Side-chain changes in a minibinder against an Actinomycetes DUF6292 protein

The target was a DUF6292 domain-containing protein from Actinomycetes.

Target sequence: MVRMDELTVGLAGYVQAVAEQVGVPPEGTEFEVSDTATAYLGLAEGAGRDLMLLWNEVHGWSIAVETDPTEPPVVLAQLGVSLVPPPRAVARFVEDVLAGRRGSDRPAVDDGRDALTARLRPYVRDRD

Starting binder sequence: SEEEIRELRRKIAHYERKIAHLKREAAREGVGEEDMEEIEYLMRMARLAIRILEKELEEEIRRQ

Predicted complex (target, then binder):
């Protein structure tokens, strides 16, 4: 088996840690590392709406609602400041947004793939 | 339940239609680089959603 890169292993661990805090089972999560790193956690539907907890390496975490296939998702809120906040901070963000208590912060600042890898290093769980 | 399975299949079909729409947008003449980047991002998000829904569907079928 070829060793996965550090960014991919770190992001996998981070997404799992966030999922644990927000109460999303592992099968409700997906992520991809390609030209950009992205992650998707499916939140429980409210009133027939598809709620999504989204992450990407450019803007960080956001919560959005999927609407019509011909329209982009509607972003309800953006968690700003950090691309890799503690998982419990993401869980509080989700709780606040779902309760109607939170508006958008400024988007997080992207300072490159090397910095992202370093921020995710604590979440590298399964070492060889 | 069969009702939950039908709903999951309906949601998958929703995202499949979104990807088809985005592919048509990407094929139009005059699409700029910024527009292409947005289209690719939205398609990626739809693909991740489908992967999640397929896993949920597989699990729901197993519970039958």

All structures and outcomes here were computed, and none was confirmed by experiment.

The first variant combined Y41R and L48A, and its predicted binding was much weaker than that of the starting design. In the binder's second helix, Y41 had rested against target T38 and N56, while L48 had covered a strand surface formed by target E30, F31, T38, A39 and Y40. The variant could not be placed reliably on the target. Alanine probably left much of that surface bare, although trading an aromatic ring for arginine may also have hurt.

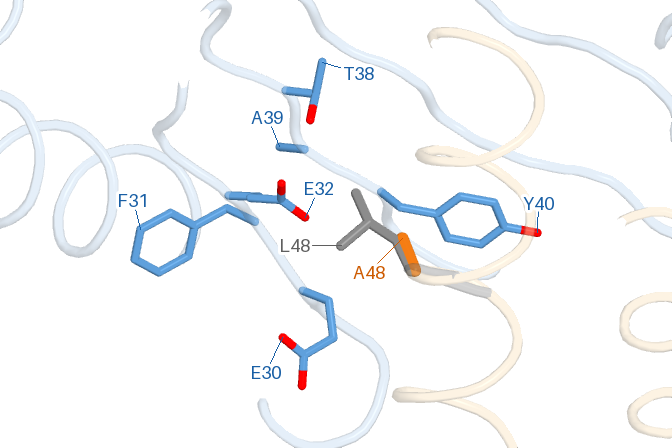
L48A overlaid on the earlier pose, with the old side chain in gray, the new one in orange and target residues including F31, T38 and Y40 in blue. The close-ups each come from a single predicted structure, whose polar contacts are dashed; a bond that most other predictions lack is treated as absent in the text.

R44Y with R51M also made predicted binding much weaker. Both binder arginines had formed salt bridges, R44 with target E32 and R51 with target E30, and R44 had also leaned on target T38. No dependable complex emerged. Tyrosine and methionine offer bulk without positive charge, so the likely cost was leaving these glutamates short of partners.

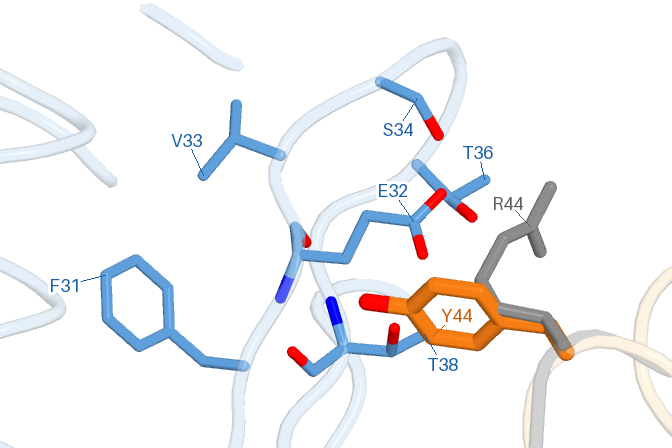
R44Y superimposed on the earlier pose, near target E32, S34, T36 and T38.

On its own, H14F sharply weakened predicted binding. H14, in the binder's first helix, had hydrogen-bonded to target E66 and the backbone of T67 while lying against D68 and P69 in the same loop. Phenylalanine keeps a flat ring but has no nitrogens for hydrogen bonding. That loss is a plausible cause, though the variant's position was too uncertain to inspect new contacts.

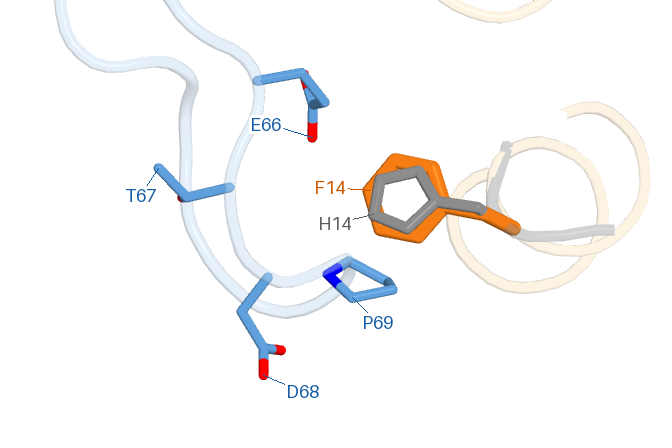
H14F laid onto the earlier pose beside target E66, T67, D68 and P69.

When R44L was paired with M45D, predicted binding was far weaker. Leucine removed the charge that binder R44 had presented to target E32. Aspartate put a short, charged group where binder M45 had touched target T38, Y40 and L54, and burying a carboxylate on such a surface is usually costly. Either change could explain why no convincing arrangement was found.

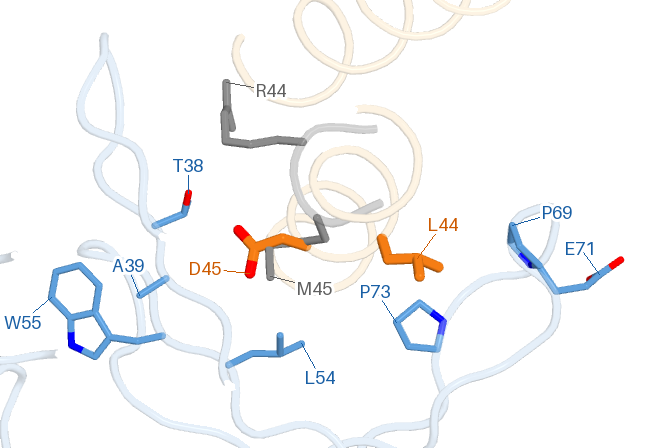
M45D and R44L, shown with target residues including T38, A39, L54 and P73.

H21L plus M45Q gave weaker predicted binding. Binder L21 kept the histidine's contact with target T70 and added P69. Binder Q45, however, touched only target L54, giving up T38 and Y40, and binder K18 stopped packing against target E66. A polar amide may suit this partly hydrophobic patch poorly, but its effect could not be separated from that of H21L.

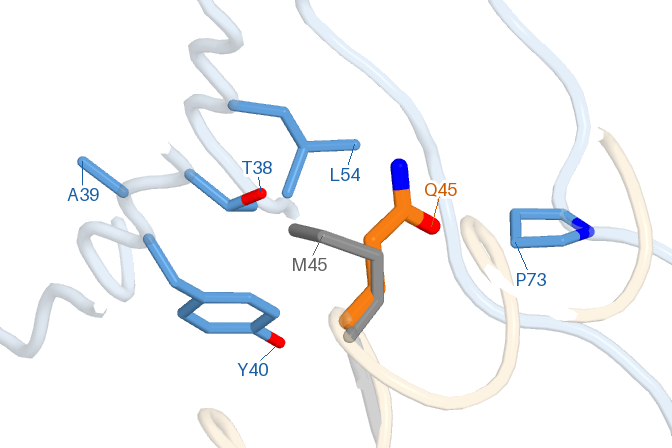
M45Q with target T38, A39, Y40, L54 and P73.

The single change E59L made predicted binding stronger. Near the end of the binder's second helix, E59 had made no lasting contact, whereas leucine settled against target E27. It may have helped both by covering the nonpolar part of that side chain and by removing a negative charge near it. Binder K18 again lost its packing against target E66, so that loss was evidently tolerable. This variant became the current lead.

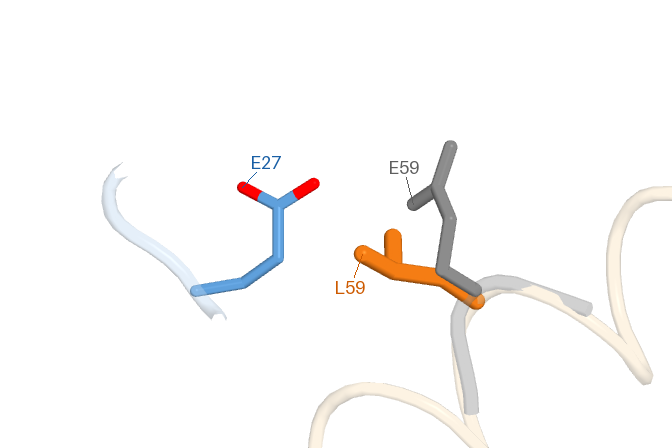
E59L next to target E27.

Adding K18R and H21Y to the current lead left predicted binding about the same. Binder R18 preserved the lysine's salt bridge to target E66 and its hydrogen bond to the E71 backbone, adding bonds to target T67 and the backbones of D68 and P69. Binder Y21 lay against target T70, as histidine had. Elsewhere, binder Y15 gained a hydrogen bond to target E66, and binder R44 a salt bridge to target D35. The contacts do not explain the lack of benefit, and neither change was kept.

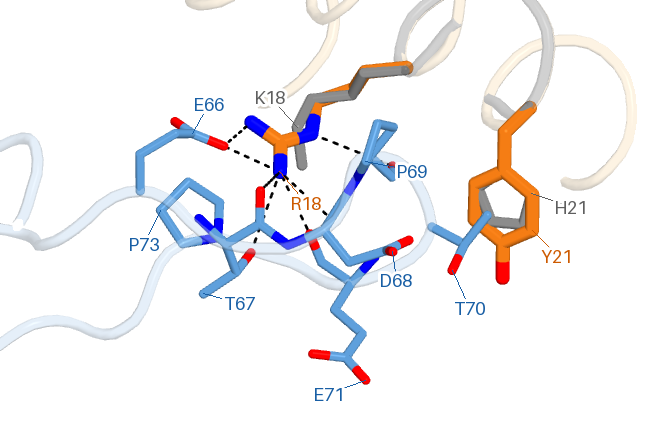
K18R and H21Y along the target loop containing E66, P69, T70 and P73.

With L42Q and K55L, predicted binding became much weaker. Binder L42 had sat against target P73, a nonpolar pairing that glutamine would probably serve less well. Binder K55 had touched target E27, formed a salt bridge with E30 and donated a hydrogen bond to the T29 backbone. A leucine side chain can make neither polar interaction. The variant had no trustworthy placement, and the blame could lie with either change.

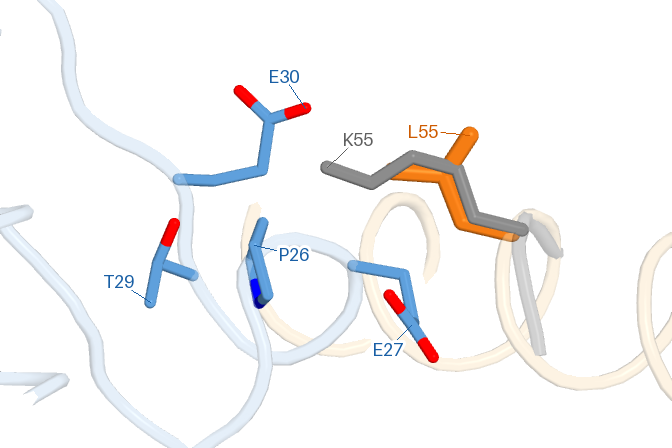
K55L overlaid on the earlier pose, with target P26, E27, T29 and E30.

A variant carrying Y41G and R47M was predicted to bind far more weakly. In the current lead, binder Y41 only grazed target T38, L54 and N56, and binder R47 only brushed target E32. Such light contacts hardly explain the failure to reach a well-defined complex. Glycine tends to destabilize helices, so it may have disturbed the helix that presented the neighboring interface residues.

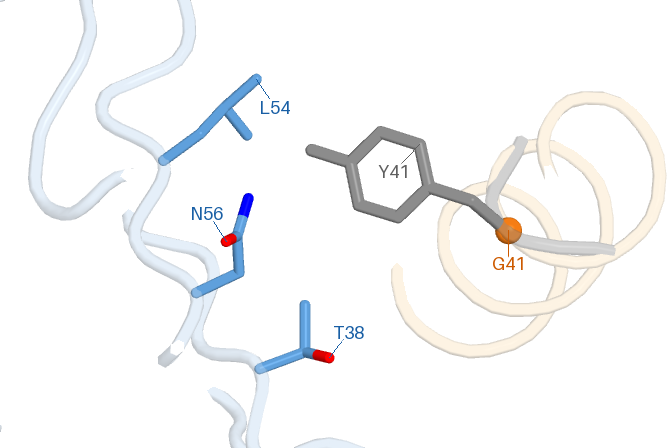
Y41G superimposed on the earlier pose, facing target T38, L54 and N56.

R44E alone was enough to make predicted binding much weaker. Binder R44 had lain across target E32 and T38, forming a salt bridge with E32. Reversing its charge presumably turned attraction into repulsion, though no reliable structure was available to show it. This variant isolated position 44 and supported the idea that losing the arginine had contributed to the earlier results with tyrosine and leucine.

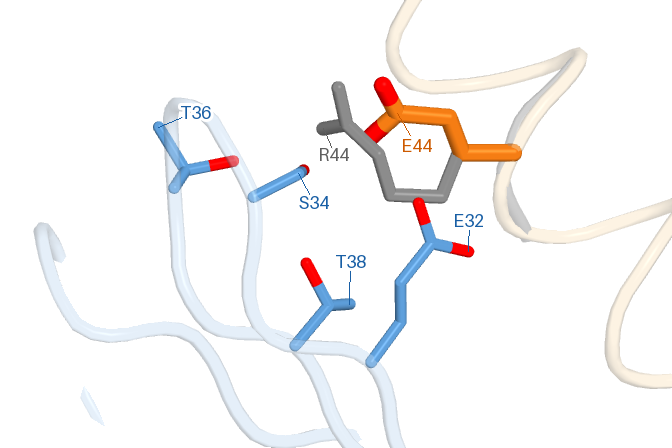
R44E laid onto the earlier pose near target E32, S34, T36 and T38.

Combining A49L with R51K weakened predicted binding greatly. Binder A49 had fitted against target Y40, and binder R51 had paired with target E30. The new contacts could not be read with confidence. Leucine may have been too large for the space beside the tyrosine, or lysine, despite keeping the charge, may have lacked arginine's reach and hydrogen-bonding geometry.

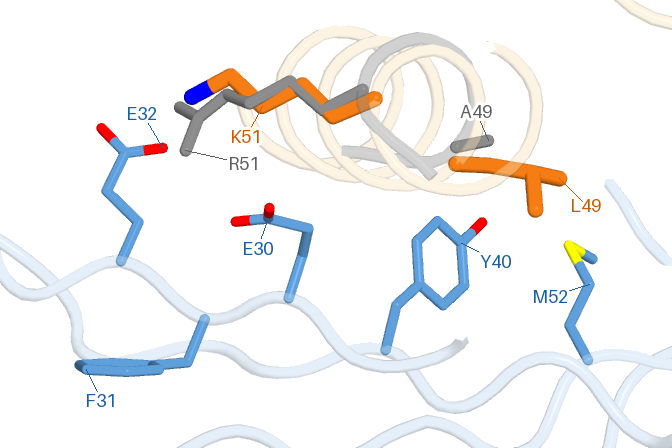
R51K and A49L with target E30, F31, E32, Y40 and M52.

R47M together with L59I made no appreciable difference to predicted binding. Binder M47 gave up the arginine's faint contact with target E32, while binder I59 touched target E27 just as leucine had. Tolerance of R47M here suggested that Y41G had been the more damaging half of that earlier pair. The current lead retained R47 and L59.

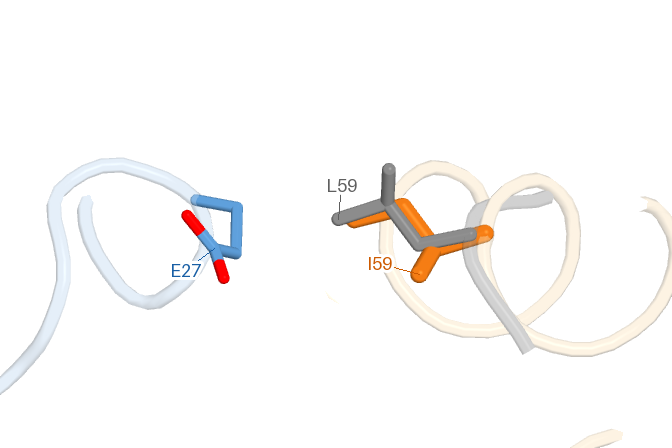
L59I beside target E27.

For R17K with K55Q, predicted binding was far weaker. R17, in the binder's first helix, had rested on target P69, and lysine preserved both its charge and a long side chain. Glutamine at binder position 55 could still form hydrogen bonds, but not the salt bridge to target E30. The complex was too uncertain to interpret. Since both variants lacking K55 fared badly, its charge probably mattered, although each also carried a second change.

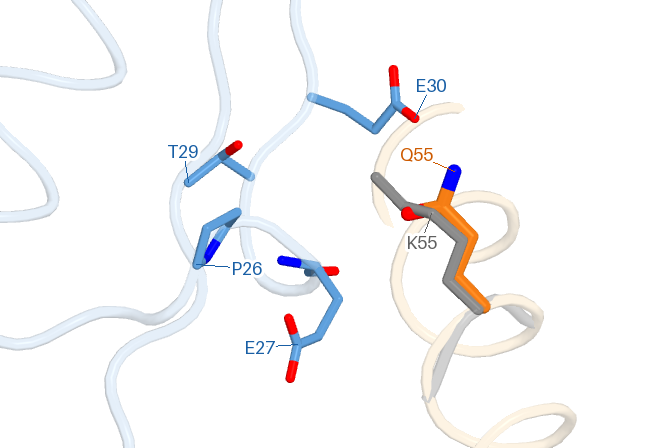
K55Q superimposed on the earlier pose, with target P26, E27, T29 and E30.

Pairing R17E with M45V produced much stronger predicted binding. Binder position 17 stayed against target P69 despite the charge reversal. Binder M45 had touched only target L54 in the current lead, whereas valine met both L54 and Y40. Binder Y15 switched its hydrogen bond from target Y40 to D50, binder K18 regained its packing against target E66, and binder L59 lost contact with target E27.

A compact hydrophobic residue at position 45 may have let the helices seat better, without the polarity of aspartate or glutamine. Neither change was tested alone, however, and both were carried forward in the current lead.

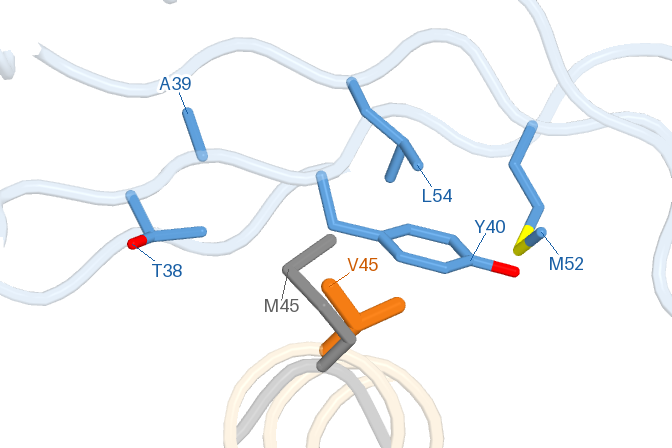
M45V with target T38, A39, Y40, M52 and L54.

L48V by itself left predicted binding much weaker. Binder L48 had spanned target E30, F31 and E32 on one strand and T38, A39 and Y40 on another. Valine is also hydrophobic, but it is shorter and branches closer to the backbone, so it probably could not reach across that surface. No credible placement was found, as had happened with the variant carrying alanine here.

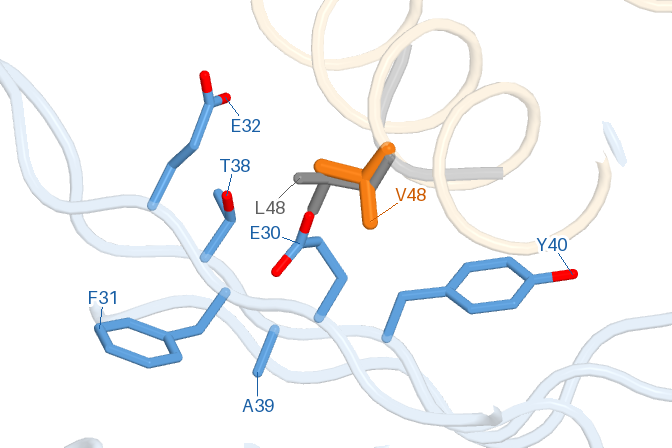
L48V facing target E30, F31, E32, T38, A39 and Y40.

I52A and E56Q together strengthened predicted binding. Binder A52 kept the isoleucine's contacts with target G28 and Y40 but gave up T29 and E30. One helical turn along, binder Q56 lay against target E27 and G28, where glutamate had made no consistent contact. Less bulk and less negative charge may have let this end of the helix approach the target loop, and binder L59 did touch target E27 again.

The gain came even though binder E7 now sat near the like charge of target D50, and binder Y15, K18 and V45 lost their recently gained contacts with target D50, E66 and Y40, respectively. Both changes joined the current lead, with their separate contributions unresolved.

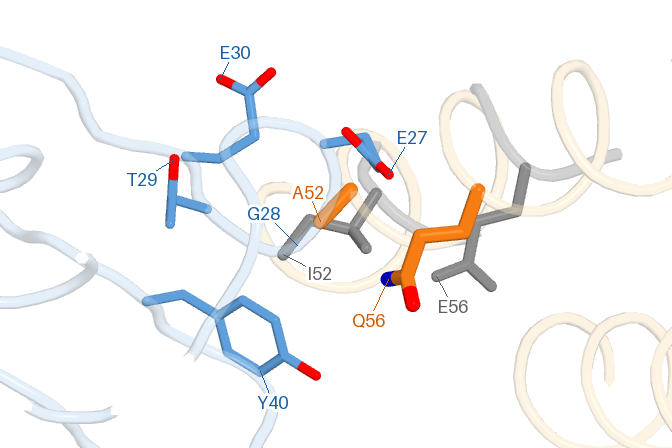
I52A and E56Q beside target E27, G28, T29, E30 and Y40.

After E17A, predicted binding was essentially unchanged. Binder A17 touched target P69 as glutamate had, so a negative charge there appeared unnecessary. The earlier gain from R17E with M45V therefore more likely came from the valine, from removing the arginine, or from both. The current lead kept E17.

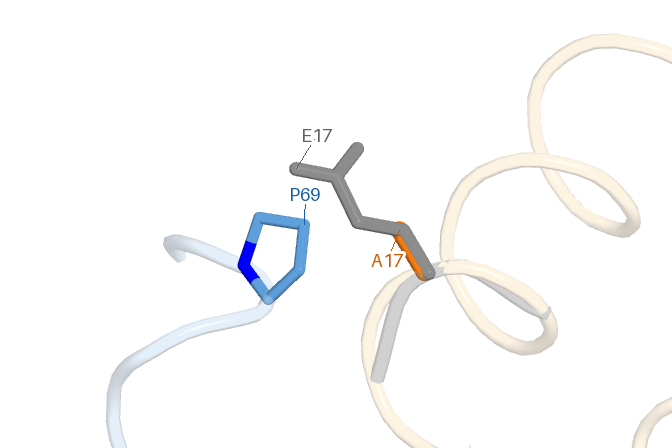
E17A next to target P69.

The best design overall carried R17E, M45V, I52A, E56Q and E59L. Its predicted binding was much stronger than that of the starting design, and its interface was modelled with confidence.

Final binder sequence: SEEEIRELRRKIAHYEEKIAHLKREAAREGVGEEDMEEIEYLMRVARLAIRALEKQLELEIRRQ

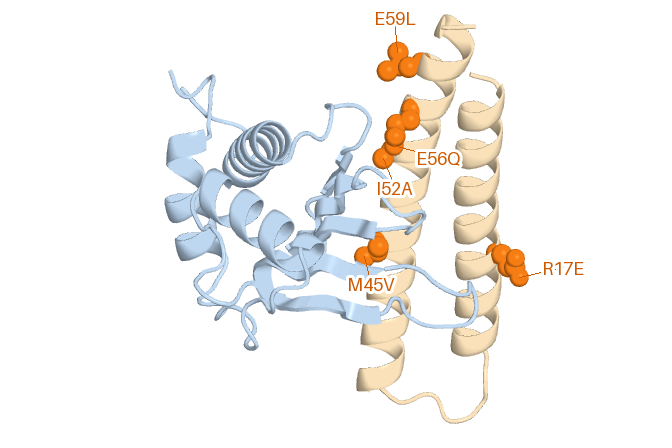
The whole final complex, with the target in pale blue, the binder in pale orange and the side chains that differ from the start as orange spheres.

Taken together, the predictions favored a hydrophobic center on the target's strands, edged with positive charge. On the binder, that meant leucine at 48 across target F31, T38 and Y40, and arginine at 44 against target E32, each supported by a single change. Paired changes pointed less directly to keeping binder R51 and K55 beside target E30, along with binder Y41 and L42, and to compact nonpolar side chains at 45, 49 and 52. In the first helix, binder H14 and K18 held the target loop around E66, with a hydrogen-bonding ring favored at 14. Near target E27, uncharged binder residues were favored, namely glutamine at 56 and leucine or isoleucine at 59, while positions 17 and 47 appeared more tolerant.

The predictions argued against shortening binder L48, reversing the charge at 44 or replacing H14 with phenylalanine. With less certainty, they also disfavored a polar residue at 45, glycine at 41, extra bulk at 49 and the loss of positive charge at 51 or 55.